Target (head-to-tail stopper): MIHIPFTGNLAAQRRITTVHRIDVTEHGADPGADARVQLKDTDSNGVLLCDIRLAPKESRHIAFSPPLYFPAGVYLQVSAGTVRGSVTGE

Starting minibinder: QSEEEFYANELGDYIDAYFLLKKMGGVTKRVLRNFQQQLLERLAESGIDVRLLVVFAEDDKTIRGYLQVKKEKADESLKILKELVEEELAKQ

Folding the sequences together gives this model.
Amino acid sequence: MIHIPFTGNLAAQRRITTVHRIDVTEHGADPGADARVQLKDTDSNGVLLCDIRLAPKESRHIAFSPPLYFPAGVYLQVSAGTVRGSVTGE
Amino acid sequence: QSEEEFYANELGDYIDAYFLLKKMGGVTKRVLRNFQQQLLERLAESGIDVRLLVVFAEDDKTIRGYLQVKKEKADESLKILKELVEEELAKQ
Repeated sequence: MIHIPFTGNLAAQRRITTVHRIDVTEHGADPGADARVQLKDTDSNGVLLCDIRLAPKESRHIAFSPPLYFPAGVYLQVSAGTVRGSVTGE
Repeated sequence: QSEEEFYANELGDYIDAYFLLKKMGGVTKRVLRNFQQQLLERLAESGIDVRLLVVFAEDDKTIRGYLQVKKEKADESLKILKELVEEELAKQ
């Protein structure tokens, strides 16, 4: 299992093709704002497999069963708001 | 012939709606992108806040997905999902 922290877009992780878990928190200045995090295959134009919306100051801890498969490596895009988190996969 | 399955579970104030479209004619990246975009657009048009959406090809003939919405939006969300699924299967 590889654990990759992020505070913004995460460049393609070609070594991670299977994502087991994502942990993410909306981390903007008080009182926070809506945030959106997307997991895509390869790059920002890749197939979108997971789309997560966060309320202000919300934390999400999501385990995927079955794990999500990204043939060319997982790419993470913060498309709105400010977040912190980690992606766990192999 | 194409087949479809829907399941729903409660998670506190939310409903997880699981869906599976089987025996499709061919699941391309364009088909997946279009399906997800259409689903999000229709849910947004109805004022439904989507907490989580996962859509992926389980294989070249199968789309699997999960959708989390608030309980009070569950019936409308499932209706929208089923309508979109029927439209996609009709293209087969």

The site spans target strand residues R36, Q38, D41, L49 to R53, R60, I62 and F64, and loop residues N45 to L48, S65 to Y69 and P71. All structures and changes in binding described here are computed, and none has been measured. Mutations are always in the binder.

## Round 1

R51->Y and F56->Q alter strand 3 of the starting design, which has no reliable placement on the target and so no assignable contacts. The pair is predicted to be neutral. Placement stays uncertain, and neither mutation is kept.

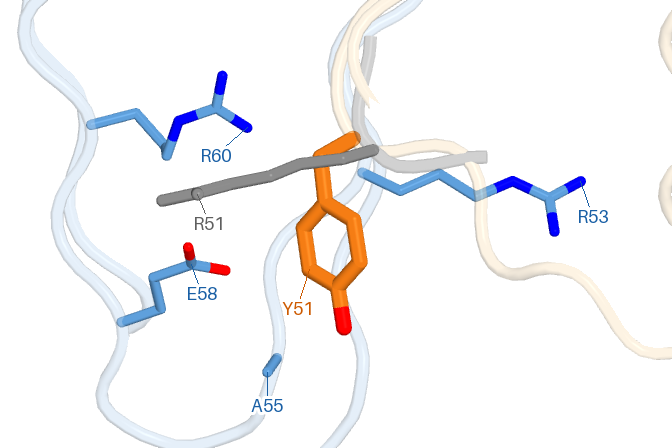
R51->Y near target R53, A55, E58 and R60, with the old side chain gray, the new one orange and target residues blue. Each close-up shows one of several predicted models, with close polar atoms joined by dashes; the discussion ignores those that don't recur across predictions.

## Round 2

Y66->E puts an acid on strand 4, again with no known contacts to lose. Predicted binding is essentially unchanged. No defined complex emerges, and the starting design remains the running best.

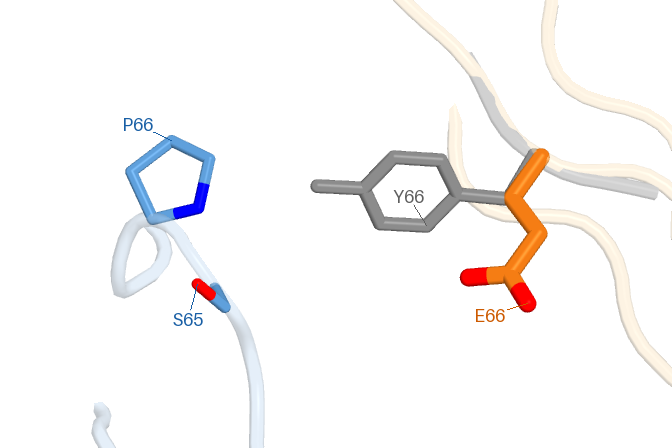
Y66->E near target S65 and P66.

## Round 3

L40->R in helix 1, D49->E in the following loop and F56->Q in strand 3 replace residues with no established partners. This variant is predicted to bind far more tightly and becomes the running best.

A defined interface appears. R40 forms a salt bridge with target D51 and rests against target L48, despite the like charge of target R36 nearby. E49 lies against target R53. Q56 contacts target L49 and L68 and hydrogen-bonds to the backbone of target Y69. Charge pairing may help fix the orientation, but no mutation can be credited alone.

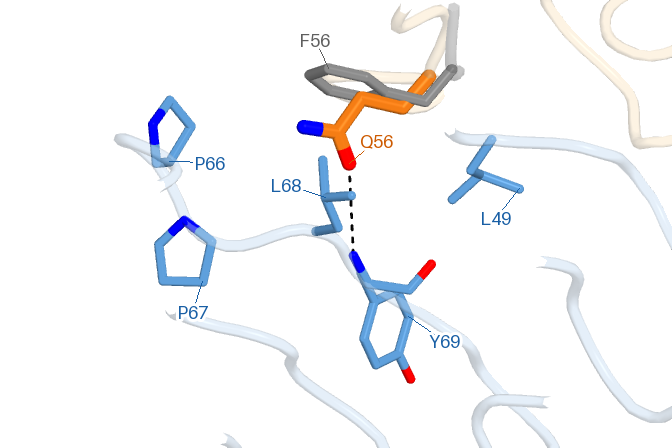
F56->Q with target L49 and P66 to Y69.

## Round 4

V50->I enlarges a loop residue that grazes target R53, and V54->I a strand 3 residue that touches target C50. The modelled interaction gets stronger, and both are kept. I50 still only brushes target R53, while I54 reaches target F64 as well as C50. Better filling of this nonpolar patch is a plausible reason, though the mutations are not tested separately.

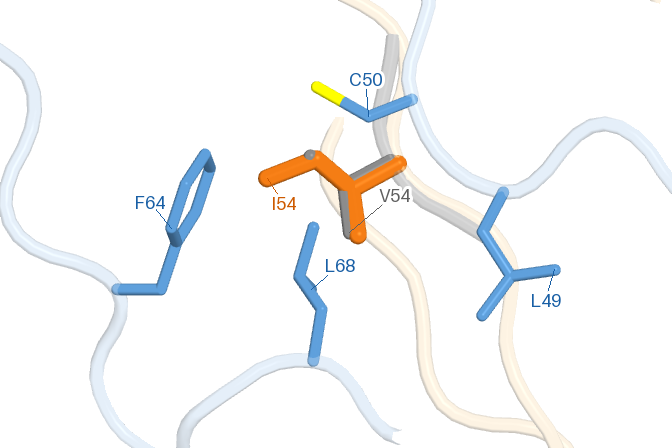
V54->I with target L49, C50, F64 and L68.

## Round 5

K29->M replaces a helix 1 lysine that leans on target V47. It is predicted to be beneficial and is carried forward. M29 contacts target D41, V47, L49 and P71, a mostly nonpolar group that probably suits an uncharged, flexible chain better. Binder Q56 gives up target L49 and trades its hydrogen bond from the backbone of target Y69 to that of P66.

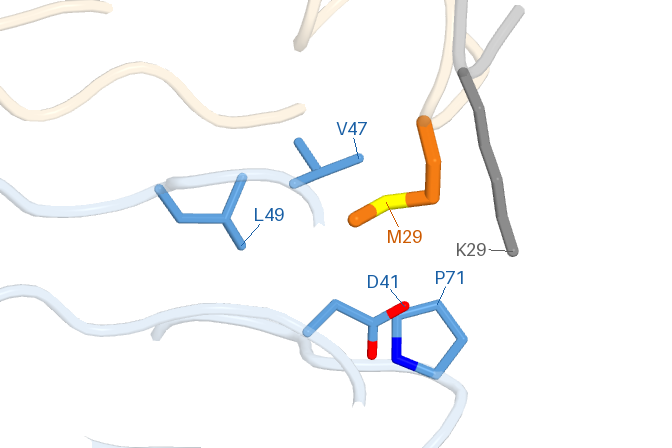
K29->M with target D41, V47, L49 and P71.

## Round 6

A8->V, R51->Y and Q68->E are made together. A8, in strand 1, has no lasting target contact. R51 pairs backbones with target R53 and forms a salt bridge with target E58, but sits near the like charge of target R60, to which its backbone bonds. Q68, in strand 4, also hydrogen-bonds to target R60.

The variant is superior by the score and becomes the running best. Y51 keeps the backbone pairing and lies against target R53, E68 forms a salt bridge with target R60, and the I50 backbone bonds to target R36. V8 makes no steady contact. Replacing repulsion with attraction around target R60 may explain the gain.

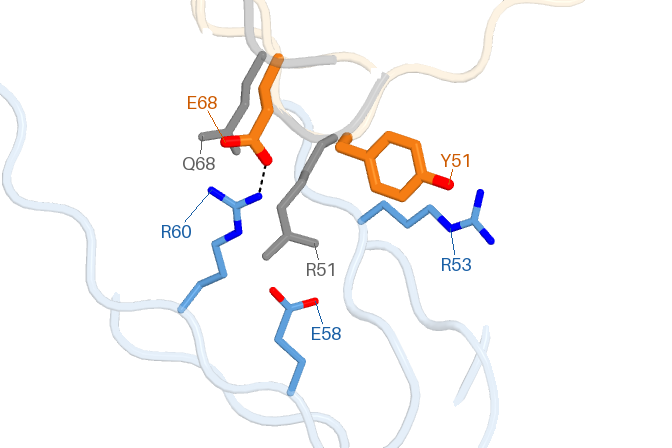
R51->Y and Q68->E with target R53, E58 and R60.

## Round 7

The mutations are R33->K, E49->Y and V55->L. R33, in helix 1, touches target V47 and hydrogen-bonds to the backbone of target N45. E49 forms salt bridges with target R36 and R53, and V55 pairs backbones with target L49.

The variant is predicted to bind far more weakly and is discarded. It has no dependable placement. Tyrosine cannot replace the salt bridges of E49, a likely cost, but the other mutations may contribute.

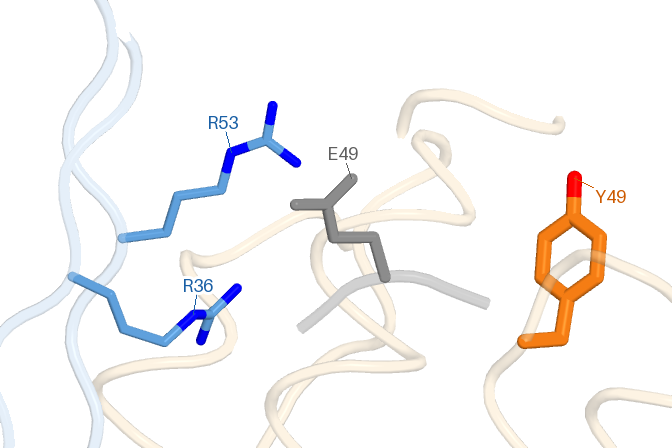
E49->Y, overlaid on the running best's pose, with target R36 and R53.

## Round 8

L53->A shortens a strand 3 residue whose backbone pairs with target D51. The mutation is predicted to be strongly deleterious, and L53 stays. The complex is no longer well defined. The contacts do not explain this, since alanine can make the same backbone bond.

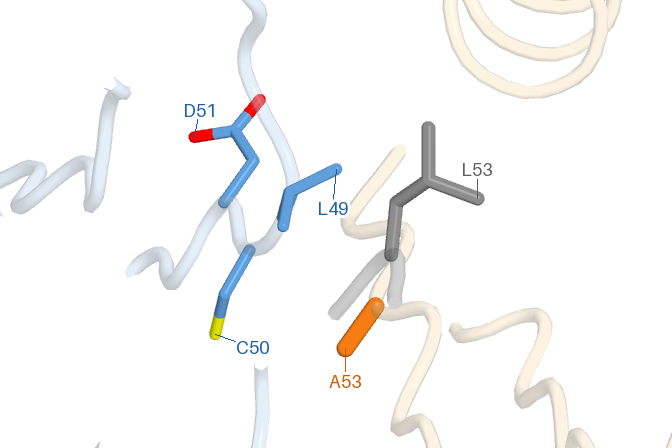
L53->A, overlaid on the running best's pose, with target L49, C50 and D51.

## Round 9

S2->K changes a loop residue with no persistent target contact, and Q36->M a helix 1 residue that touches target L48. Together they are expected to help, and both are kept. K2 makes no steady contact, whereas M36 covers target L48 and L49, and I54 regains a lapsed contact with target C50. Added nonpolar contact from methionine is the likelier cause.

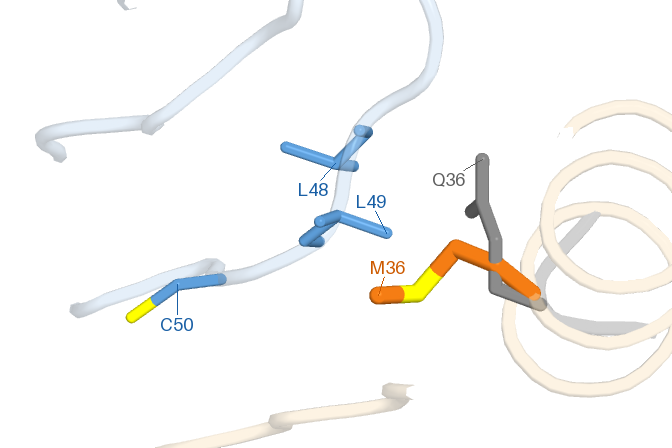
Q36->M with target L48, L49 and C50.

## Round 10

D16->N in strand 2 and K79->R in helix 2 affect residues that do not engage the target. The modelled interaction is about as strong as before, and neither is adopted. The new side chains are equally uninvolved, which probably explains the result.

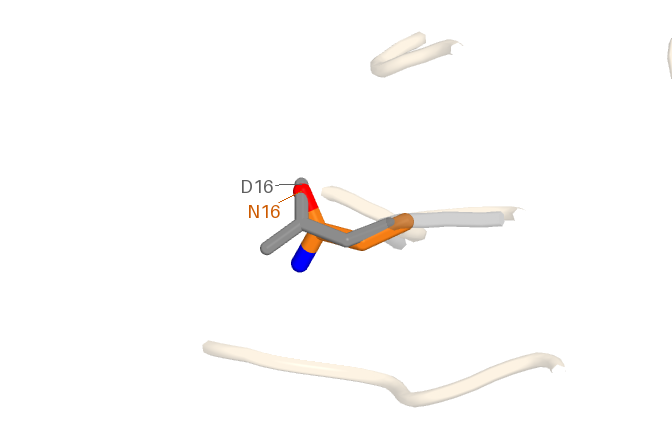
D16->N, with no target residue close enough to draw.

## Round 11

L53->A, at the residue paired with the backbone of target D51, is combined with Y66->E, at a residue without steady target contact. The pair is predicted to be neutral and is not kept. A53 preserves the backbone bond and E66 finds no partner, while binder R64 loses target S65 and P66. Leucine is thus dispensable here, unlike in round 8. The cause could be E66 or the intervening K2 and M36, and the contacts do not settle it.

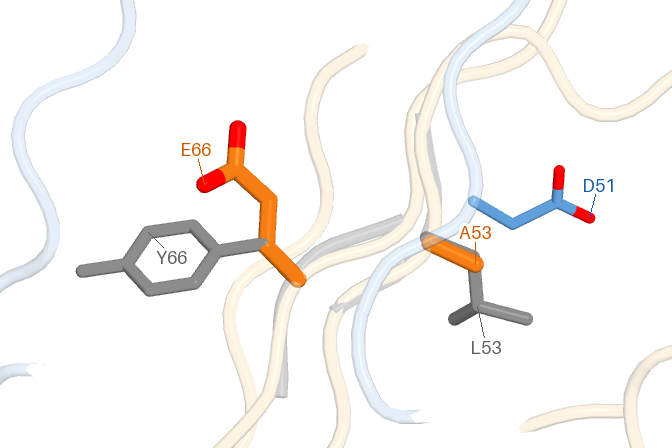
L53->A and Y66->E, with target D51.

## Round 12

E86->D shortens a helix 2 acid that has no regular partner on the target. No appreciable change in binding is predicted, so E86 stays. D86 is likewise outside the interface, and a renewed contact between M29 and target L49 brings no evident benefit.

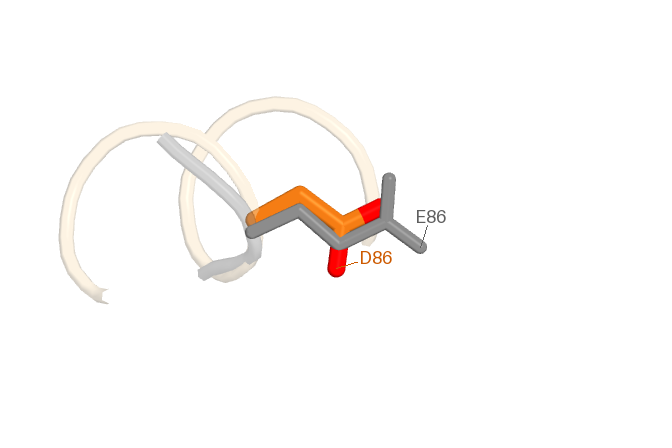
E86->D, with no target residue within drawing range.

## Round 13

L32->I alters a helix 1 residue resting on target L49. R64->H alters a strand 4 residue that touches target P66 and hydrogen-bonds to the backbone of target S65. The variant is inferior by the score and is dropped. I32 contacts target V47 instead of L49. H64 still touches target P66 but loses the hydrogen bond, perhaps for lack of reach, and Q56 no longer packs against that proline. Either mutation could be responsible.

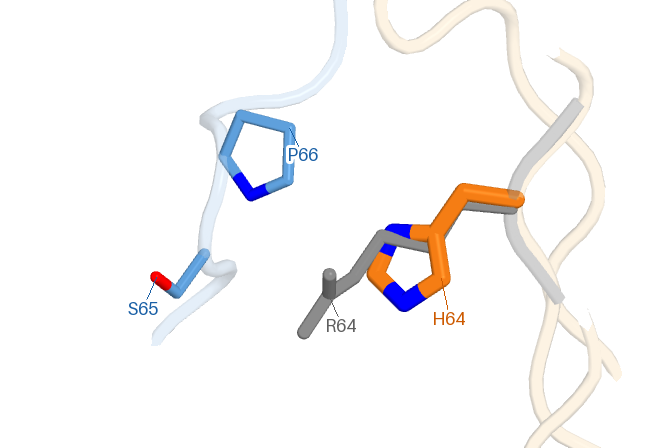
R64->H with target S65 and P66.

## Round 14

E49->W, Y51->D and L52->H change the loop and the start of strand 3. E49 forms salt bridges with target R36 and R53. Y51 packs and bonds with target R53, and its backbone bonds to target R60. L52 touches target I62.

The combination is expected to hurt greatly and is rejected. No reliable complex remains. Removing the salt bridges and setting a polar ring against isoleucine are both plausible causes.

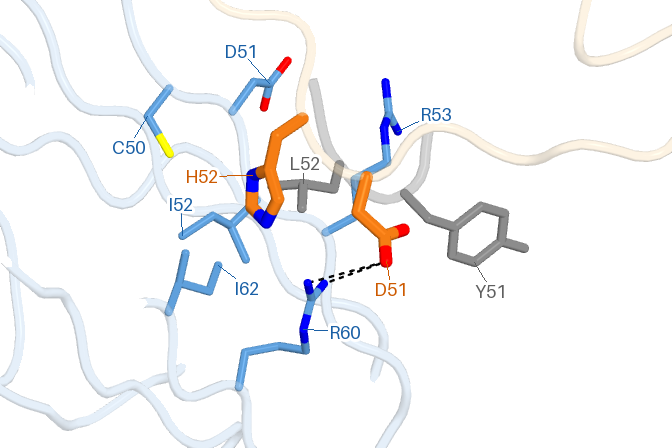
L52->H and Y51->D with target C50 to R53, R60 and I62.

## Round 15

R33->K, Y51->F and V55->T alter the residues that meet target N45 and V47, target R53 and R60, and the backbone of target L49, respectively. The modelled interaction gets much weaker, and the running best stands.

Backbone pairing survives, but K33 loses the bond to target N45, and F51 loses its side-chain bond to target R53 and backbone bond to target R60. E49, I54 and Q56 lose contacts with target R36, C50 and P67, respectively, although L52 gains target I52. The missing tyrosine hydroxyl or the more polar T55 may unsettle the strand, but no cause is isolated.

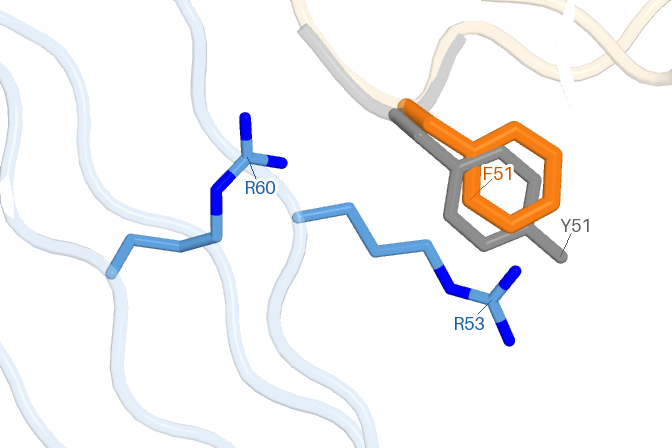
Y51->F with target R53 and R60.

## Round 16

R33->Q and Y51->Q revisit the helix residue bonded to target N45 and the strand residue lying along target R53. The pair is predicted to be neutral and is not adopted.

Q33 keeps target V47 but loses N45, suggesting that this bond is dispensable. Q51 no longer packs against target R53 yet still hydrogen-bonds to it, so polarity may matter more than a ring here. L52 gains target I52, and E49 approaches the like charge of target D34.

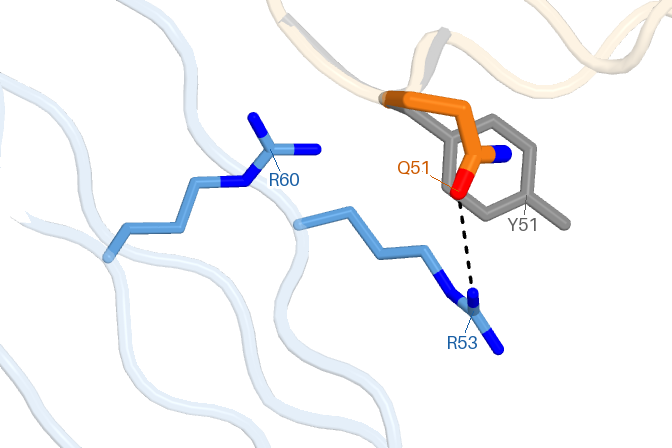
Y51->Q with target R53 and R60.

## Final design

The best design overall is that of round 9, which has a confidently modelled interface and is predicted to bind far more tightly than the start: QKEEEFYVNELGDYIDAYFLLKKMGGVTMRVLRNFMQQLRERLAESGIEIYLLIVQAEDDKTIRGYLEVKKEKADESLKILKELVEEELAKQ

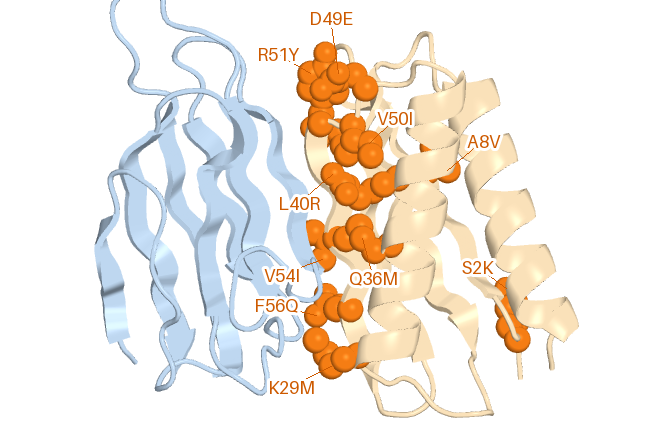
The final complex, with the target pale blue, the binder pale orange and side chains that differ from the start as orange spheres.

The predictions favor a binder strand that pairs edge to edge with the target, joining binder residues 51, 53 and 55 to the backbones of target R53, D51 and L49. Along it, they favor a hydrogen-bonding side chain at 51 and nonpolar L52 and I54 against target I62, C50 and F64. Helix 1 supplies nonpolar M29, L32 and M36 over target V47 to L49, with the gain at 29 the only one traced to a single mutation.

The favored charges complement the target: binder R40 faces target D51, E49 faces target R36 and R53, and E68 faces target R60. Binder Q56 and R64 hydrogen-bond to the backbone of the target's S65 to P67 loop.

The predictions argue against aromatic replacements for E49 and against changing R33 to lysine together with replacing V55, although these occur only in combined mutations. They also disfavor the pairing of I32 with H64. Shortening L53 is risky and depends on context, while the conservative changes tried away from the interface offer no predicted gain.